# Mutating a minibinder against the molybdopterin synthase catalytic subunit

The target was the catalytic subunit of molybdopterin synthase from Gammaproteobacteria, an enzyme of molybdenum cofactor biosynthesis.

Target sequence: MDVIITSTDFSVTEHYDFVRAAAPHAGAVVMFVGLVRDFVSAQNYQQAGLVEVETAANIDYLELEHYPGMTEALCQDIVEQARERFSLDAVRVVHRVGKIAASEQIVLVVAASKHREDAFNGAQFVMDYLKTQATFWKKEVGTSGEQWLGLKQTDCDAAKRWGEPSDANNTHGNAHPNSQGTS

The site included a loop bearing Tyr67, a helix carrying Met70, Ala73, Leu74 and Asp77, the Thr132–Thr135 segment, strand residues Glu65, Trp137 and Trp148, and the Leu149–Leu151 loop.

The starting binder, and first lead, had 63 residues and three helices: SETFEQLVDRYADAGKPEELVKEVAALTARRHGGEDYDFYYEQSKRQLTRLLELARKKRAAAQ

This is the structural model for those sequences.
């Protein structure tokens, strides 16, 4: 099982061990762990119309929802695309839903491949598509109130660098999907 | 909760594939302050079209 959606916390070591057992000949493993931020970016609060206050607001927890059945299928499809495109030997995605306190784990992506570039690219691809293509809805709750988070332009731009599979042969206007530094 | 195959079957059996697209798009837009419904409609349509294609491939492979 490549994708787990759960309302409880998870063990990073458990899922690392799963991927190692599933990919005994891998030359590289890349792990990404997403955490609940304990601060609010000014960009998010500008959209909510908050007053210009120079004090940083704190985040108490994230509330995550999903669409049962569809979200699991979308995540599995993203993983299958990553496996094919980057020759991944094994992948595990664990994503929490429900209330998740500040600084707690939200998501784990573990990707194994023969060569490190594929593992890095595969893990990044999965994260970029999870943020933009999977049916998750996020609400930040903190000292300044609560706000549902929309798609950020920076996340959409990050996902666009991977292009469509047919667009991979045509690079006019598309960035190469080998870099994390893009906006 | 509903499995992926049950969701696809209900979507196909209703003969109204756009109703699920509209539901997902409306939920997404409501979570974003009710804006950009047309953008989320097109996103949901792509997602569900892709998932339907994958489900048909799975059924063909099972039989």
């Amino acid at each position: 099982m490549d994708v787990i959606i759960t309302s409880t916390d998870f063990s990073v070591t458990e899922h690392y061990d799963f991927v190692r057992a599933a990919a005994p000949h891998a030359g590289a493993v890349v792990m990404f762990v997403g955490l609940v931020r304990d601060f609010v970016s000014a960009q998010n609060y500008q959209q909510a119309g908050l007053v210009e206050v120079e004090t940083a607001a704190n985040i108490d927890y994230l509330e995550l929802e999903h669409y049962p059945g569809m979200t699991e299928a979308l995540c599995q499809d993203i993983v299958e695309q990553a496996r094919e495109r980057f020759s991944l030997d094994a992948v595990r995605v664990v994503h929490r839903v429900g209330k998740i306190a500040a600084s707690e784990q939200i998501v784990l992506v573990v990707a194994a491949s023969k060569h490190r570039e594929d593992a890095f690219n595969g893990a990044q691809f999965v994260m970029d598509y999870l943020k933009t293509q999977a049916t998750f809805w996020k609400k930040e709750v903190g000292t300044s109130g609560e706000q549902w988070l929309g798609l950020k332009q920076t996340d959409c731009d990050a996902a666009k660098r991977w292009g469509e599979p047919s667009d991979a042969n045509n690079t006019h206007g598309n960035a190469h999907p080998n870099s994390q530094g893009t906006s | 909760s509903e499995t992926f195959e049950q969701l696809v079957d209900r979507y196909a059996d209703a003969g109204k594939p756009e109703e699920l697209v509209k539901e997902v798009a409306a939920l997404t837009a409501r979570r974003h302050g009710g804006e950009d419904y047309d953008f989320y409609y097109e996103q949901s349509k792509r997602q569900l079209t892709r998932l339907l294609e994958l489900a048909r491939k799975k059924r063909a492979a099972a039989q």

All structures and outcomes here are model predictions, and none was checked by experiment. Mutations always refer to the binder.

## Round 1: V24I and R50S

Following V24I and R50S, the complex showed greatly impaired predicted binding. Val24 in helix 2 had rested against target Tyr67 and Met70, while Arg50 in helix 3 formed a salt bridge with target Asp77. Isoleucine adds bulk and serine removes the charge, so either could have hurt. The variant could not be placed reliably.

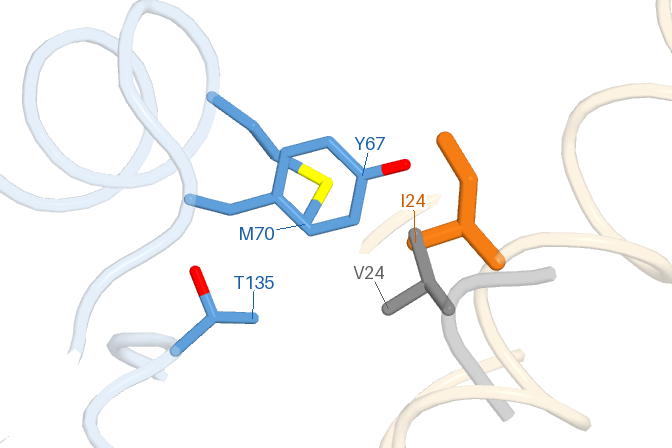
V24I beside target Tyr67, Met70 and Thr135, with the old side chain gray, the new one orange and target residues blue. The close-ups each come from a single predicted structure, whose polar contacts are dashed; some don't hold up in repeat predictions, and the text doesn't count them.

## Round 2: V24S and R50K

The binder bearing V24S and R50K was predicted to fall far short of the current lead. Lysine kept the positive charge suited to target Asp77, but serine offered a small polar group to the hydrophobic surfaces of target Tyr67 and Met70. With no dependable pose, neither effect could be confirmed.

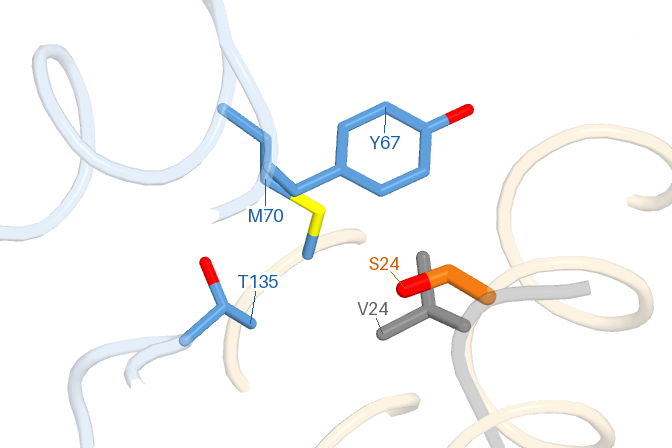
V24S, with the variant laid onto the earlier pose, near target Tyr67, Met70 and Thr135.

## Round 3: F4L and E23Q

In a word, the prediction for F4L with E23Q was worse, and by a wide margin. Phe4 in helix 1 had touched target Ala73, and Glu23 in helix 2 had hydrogen-bonded to target Tyr67. Losing the aromatic ring or the charged acceptor may have mattered, but the variant's position was uncertain.

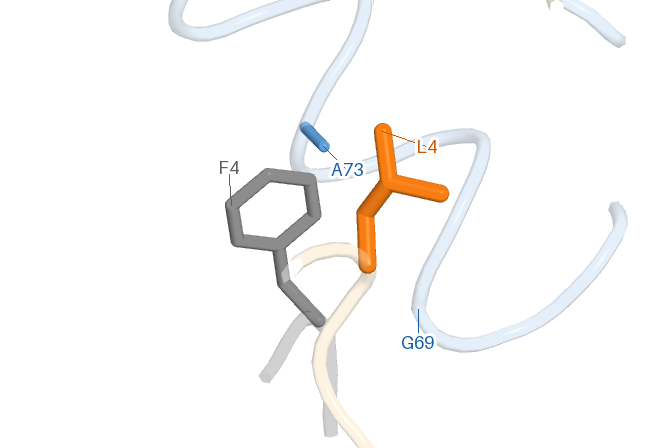
F4L near target Gly69 and Ala73.

## Round 4: S1M and Q47T

The short version for S1M and Q47T: likely worse binding. Terminal Ser1 had only grazed target Pro68, whereas Gln47 in helix 3 lay against target Met70 and Leu74 and hydrogen-bonded to the Gln133 backbone. Short, beta-branched threonine might fill that space poorly, although no trustworthy pose emerged.

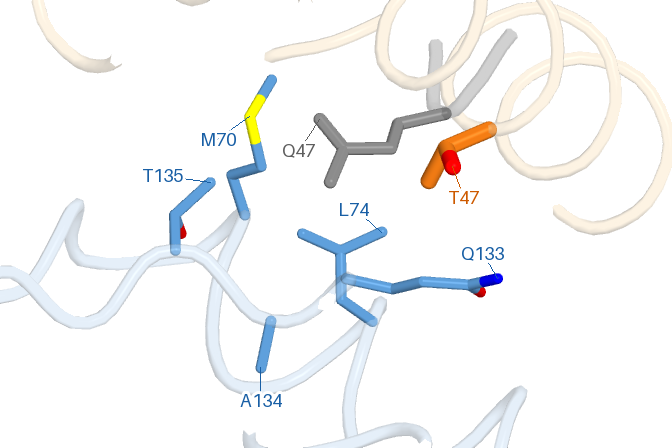
Q47T among target Met70, Leu74, Gln133, Ala134 and Thr135.

## Round 5: S1H and T28E

With S1H and T28E in place, the binder was expected to hold the target far more loosely. Ser1 was peripheral, but Thr28 in helix 2 had both touched and hydrogen-bonded to target Trp137. A longer, charged glutamate plausibly fitted badly beside that indole ring. The model settled on no clear arrangement.

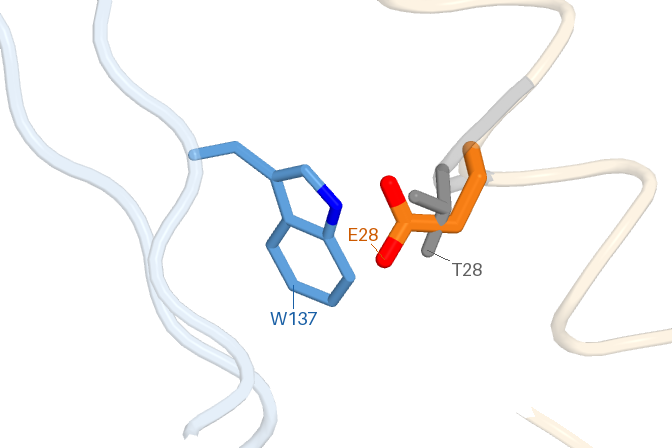
T28E beside target Trp137.

## Round 6: E2S and L51D

The computed effect of E2S and L51D on target engagement was a large reduction. Glu2 had merely brushed target Pro68 and Gly69, while Leu51 in helix 3 covered target Ala73 and Leu74. Aspartate would bring charge onto that nonpolar patch, near acidic target Asp77. This seemed the likelier cause, though the pose was unreliable.

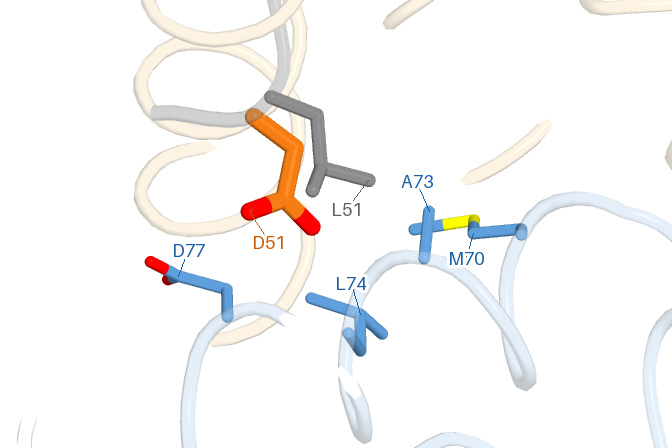
L51D, with the variant laid onto the earlier pose, near target Met70, Ala73, Leu74 and Asp77.

## Round 7: L20Y and Q43R

Following L20Y and Q43R, modelled binding was severely impaired. Leu20 in helix 2 had leaned on target Tyr67, and Gln43 in helix 3 had scarcely reached target Thr132 and Leu151. Both replacements were larger, but without a credible pose the loss could not be assigned to either.

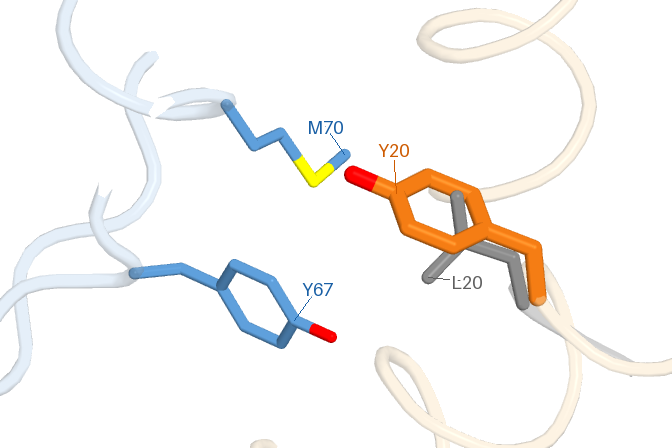
L20Y near target Tyr67 and Met70.

## Round 8: L7K and R31H

The binder bearing L7K and R31H outperformed the current lead in the predictions and replaced it. In helix 1, Leu7 had touched target Met70, whereas Lys7 hydrogen-bonded to target Tyr67. In helix 2, His31 exchanged arginine's salt bridge to target Glu65 for a hydrogen bond and stayed against target Trp137 and Trp148.

Binder Phe4 also shifted from target Ala73 onto Tyr67, Gly69 and Met70, while binder Leu20 and Glu23 lost their nonpolar contact with Tyr67. The gain could have come from either mutation or from this rearrangement.

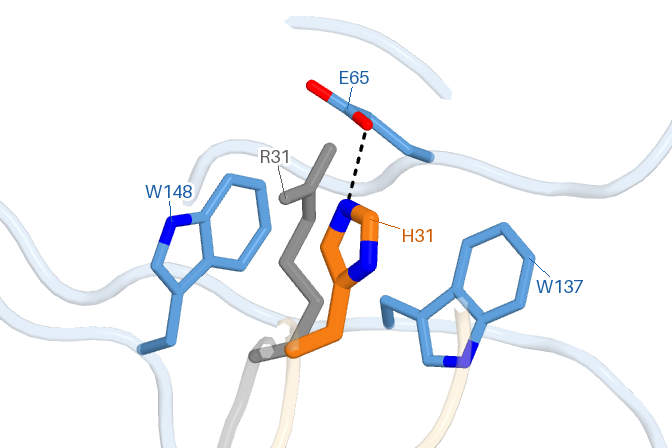
R31H with target Glu65, Trp137 and Trp148.

## Round 9: H31I and F39L

For H31I with F39L, the one-word forecast was worse. Ile31 still met target Trp137 and Trp148 but could not hydrogen-bond to Glu65. In helix 3, Leu39 kept phenylalanine's contact with target Leu151. Binder Glu23 also lost its hydrogen bond to target Tyr67. Added packing from binder His32 and Gln47 apparently did not compensate for the missing polar interactions.

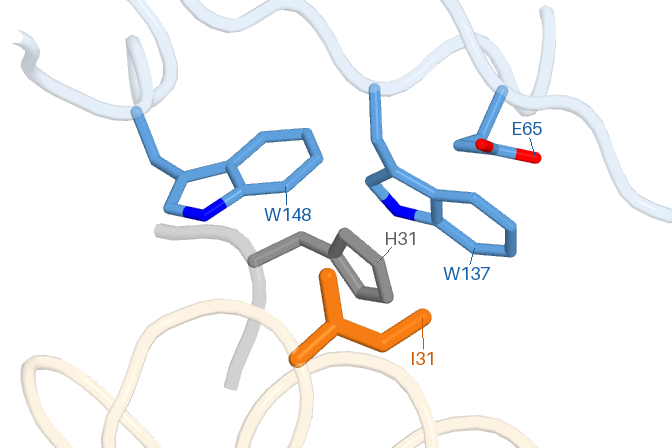
H31I with target Glu65, Trp137 and Trp148.

## Round 10: Q47I and R50K

In brief, Q47I and R50K meant likely much worse binding. Ile47 touched target Leu74 and Asp77, giving up glutamine's contacts with Met70 and the Gln133 backbone. Lys50 kept the salt bridge to Asp77 but not arginine's packing. Binder Tyr40 reached target Leu151, yet binder Leu51 left target Leu74 and binder Leu54 left Asp77, suggesting that helix 3 sat less snugly.

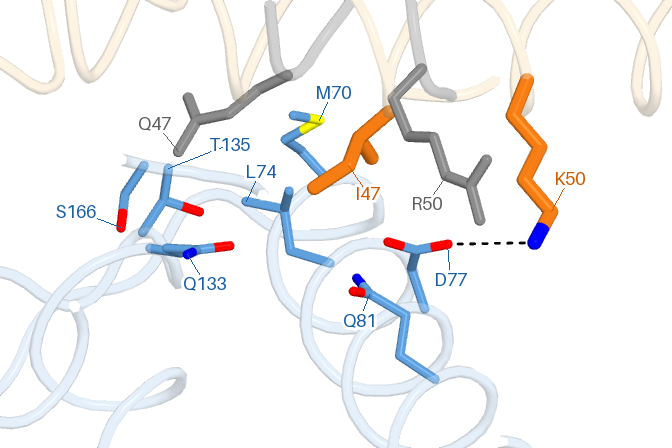
Q47I and R50K with target Met70, Leu74, Asp77, Gln81, Gln133, Thr135 and Ser166.

## Round 11: L48F and L51A

Once L48F and L51A were introduced, the binder was predicted to bind far more weakly. The two helix 3 leucines had covered target Met70, Ala73 and Leu74. In a different pose, Phe48 met target Thr135 and Ala51 met Met70. Enlarging one side chain while trimming its neighbour probably spoiled the fit against the target helix.

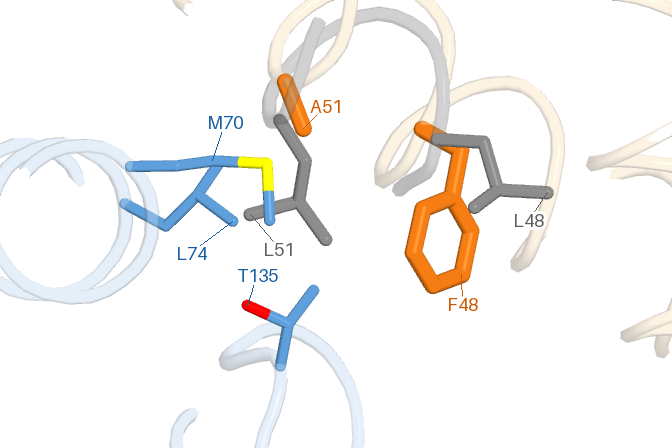
L48F and L51A, with the old binder laid onto the new pose, near target Met70, Leu74 and Thr135.

## Round 12: Q43R

The effect of Q43R on predicted engagement was an improvement, and it was carried forward. Gln43 had only skimmed target Thr132, but Arg43 hydrogen-bonded to the backbone of target Thr132 and Ala134. Arginine's reach and multiple donor groups suit exposed carbonyl oxygens. This isolated gain cast suspicion on L20Y in round 7, although the lead had changed since then.

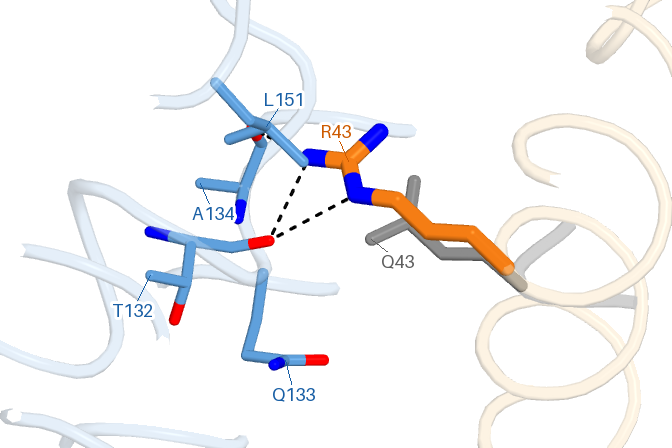
Q43R with target Thr132, Gln133, Ala134 and Leu151.

## Round 13: R50K and L54I

Following R50K and L54I, the complex showed impaired computed binding. Both helix 3 positions still lay against target Asp77, and Lys50 retained the salt bridge. The contacts therefore did not explain the loss.

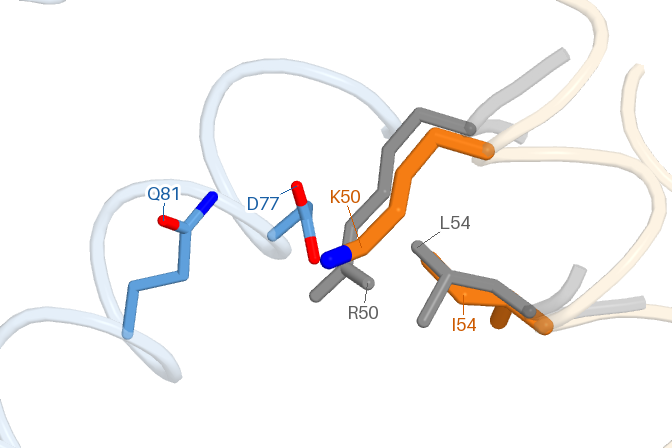
R50K and L54I near target Asp77 and Gln81.

## Round 14: F4R and R43Q

The binder bearing F4R and R43Q was predicted to trail the current lead badly. Charged arginine replaced the ring that had lain across target Tyr67, Gly69 and Met70, while glutamine undid the gain from round 12. Both changes probably contributed, but no reliable complex was obtained.

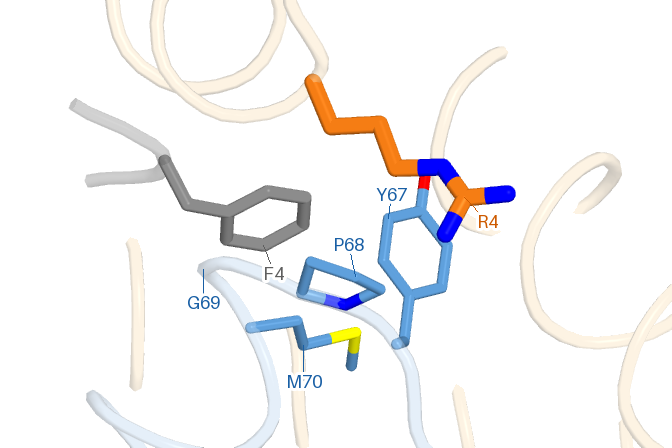
F4R, with the variant laid onto the earlier pose, near target Tyr67, Pro68, Gly69 and Met70.

## Round 15: D9E and H32S

Summed up in a word, the prediction for D9E and H32S was better, and both were kept. Position 9 in helix 1 had no persistent target contact before or after. In the loop after helix 2, His32 had hydrogen-bonded to the backbone of target Leu149 and touched Gly150, whereas Ser32 only brushed target Trp148, Leu149 and Gly150. These lighter contacts left the gain unexplained.

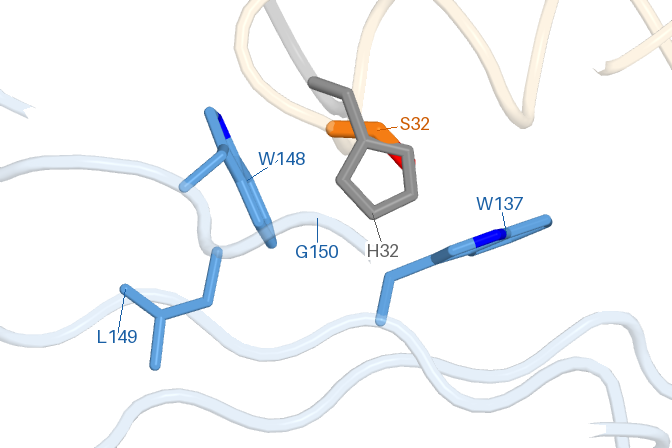
H32S, with the old binder laid onto the new pose, near target Trp137, Trp148, Leu149 and Gly150.

## Round 16: F4V and Y41N

The upshot of F4V and Y41N: likely far worse binding. Valine would cover less of target Tyr67, Gly69 and Met70 than Phe4 had. Tyr41 in helix 3 had no lasting target contact, but might have supported the binder's fold. The pose was too uncertain to distinguish these explanations.

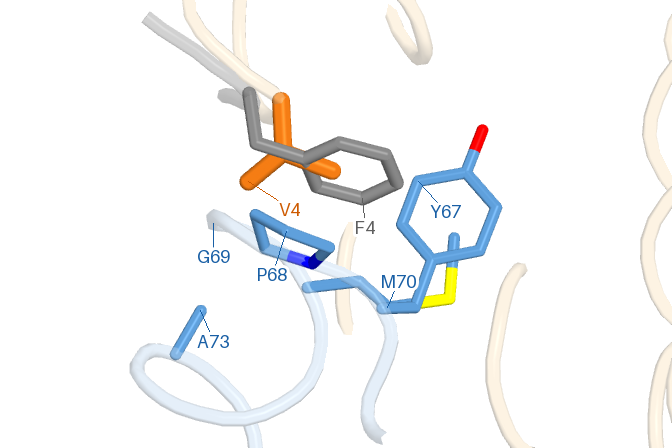
F4V near target Tyr67, Pro68, Gly69, Met70 and Ala73.

## Round 17: E5Y and Q47L

With E5Y and Q47L, the binder was predicted to bind more tightly and became the current lead. Glu5 in helix 1 had made no stable target contact, but Tyr5 reached target Ala73. Leu47 gave up glutamine's backbone hydrogen bond and Met70 contact while nestling against target Leu74 and Gln133. Binder Arg43 also gained contact with target Leu151.

Leucine may have suited this helical position better than beta-branched threonine or isoleucine, though its contribution was not separated from that of Tyr5.

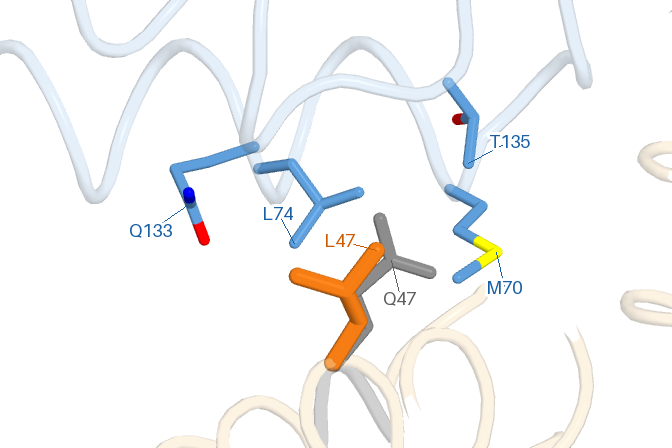
Q47L among target Met70, Leu74, Gln133 and Thr135.

## Round 18: R46A and L48E

The modelled effect of R46A and L48E on engagement was a steep decline. In helix 3, Arg46 had hydrogen-bonded to target Gln133 and Leu48 had touched target Met70, and neither replacement held any contact. Binder Phe4 regained target Ala73, but binder Leu47 lost Gln133 and binder Leu51 lost Ala73. Glutamate was probably a poor neighbour for methionine, and alanine could not supply the hydrogen bond.

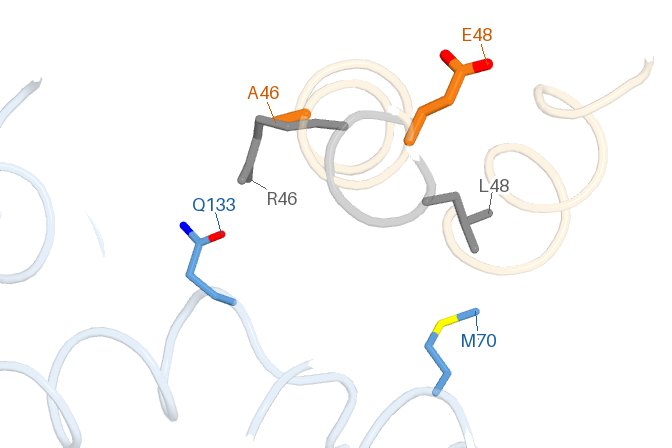
R46A and L48E near target Met70 and Gln133.

## The final design

The best design came from round 17 and carried E5Y, L7K, D9E, R31H, H32S, Q43R and Q47L. Its interface was modelled with confidence, and it was predicted to bind far better than the starting binder.

Final sequence: SETFYQKVERYADAGKPEELVKEVAALTARHSGGEDYDFYYERSKRLLTRLLELARKKRAAAQ

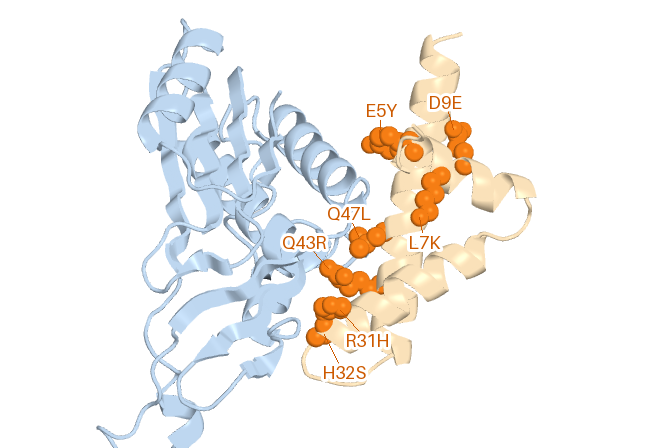
The final complex, with the target pale blue, the binder pale orange and side chains differing from the start as orange spheres.

## What this target wants from a binder

The predictions favored hydrophobic cover over target Tyr67, Met70, Ala73 and Leu74, supplied by binder Phe4, Tyr5, Val24 and leucines 27, 47, 48 and 51. Around it, they favored well-placed polar groups. Binder Lys7 and Glu23 hydrogen-bonded to target Tyr67, and binder Thr28 to target Trp137. Binder His31 bonded to target Glu65 while lying against the target's Trp137 and Trp148.

Along helix 3, they favored arginines: Arg43 for the target backbone at Thr132 and Ala134, Arg46 for target Gln133, and Arg50 for target Asp77. Aromatic binder residues Phe39 and Tyr40 met target Leu151, and the binder's small Ser32 formed a backbone hydrogen bond with target Gly150.

The predictions disfavored variants with acids at binder positions 28, 48 or 51, beta-branched residues at 47, a purely nonpolar residue at 31, or replacements for Phe4, Val24 or Arg50, even conservative ones. Only Q43R was tested alone, so the other preferences remain inferences from paired mutations and modelled contacts.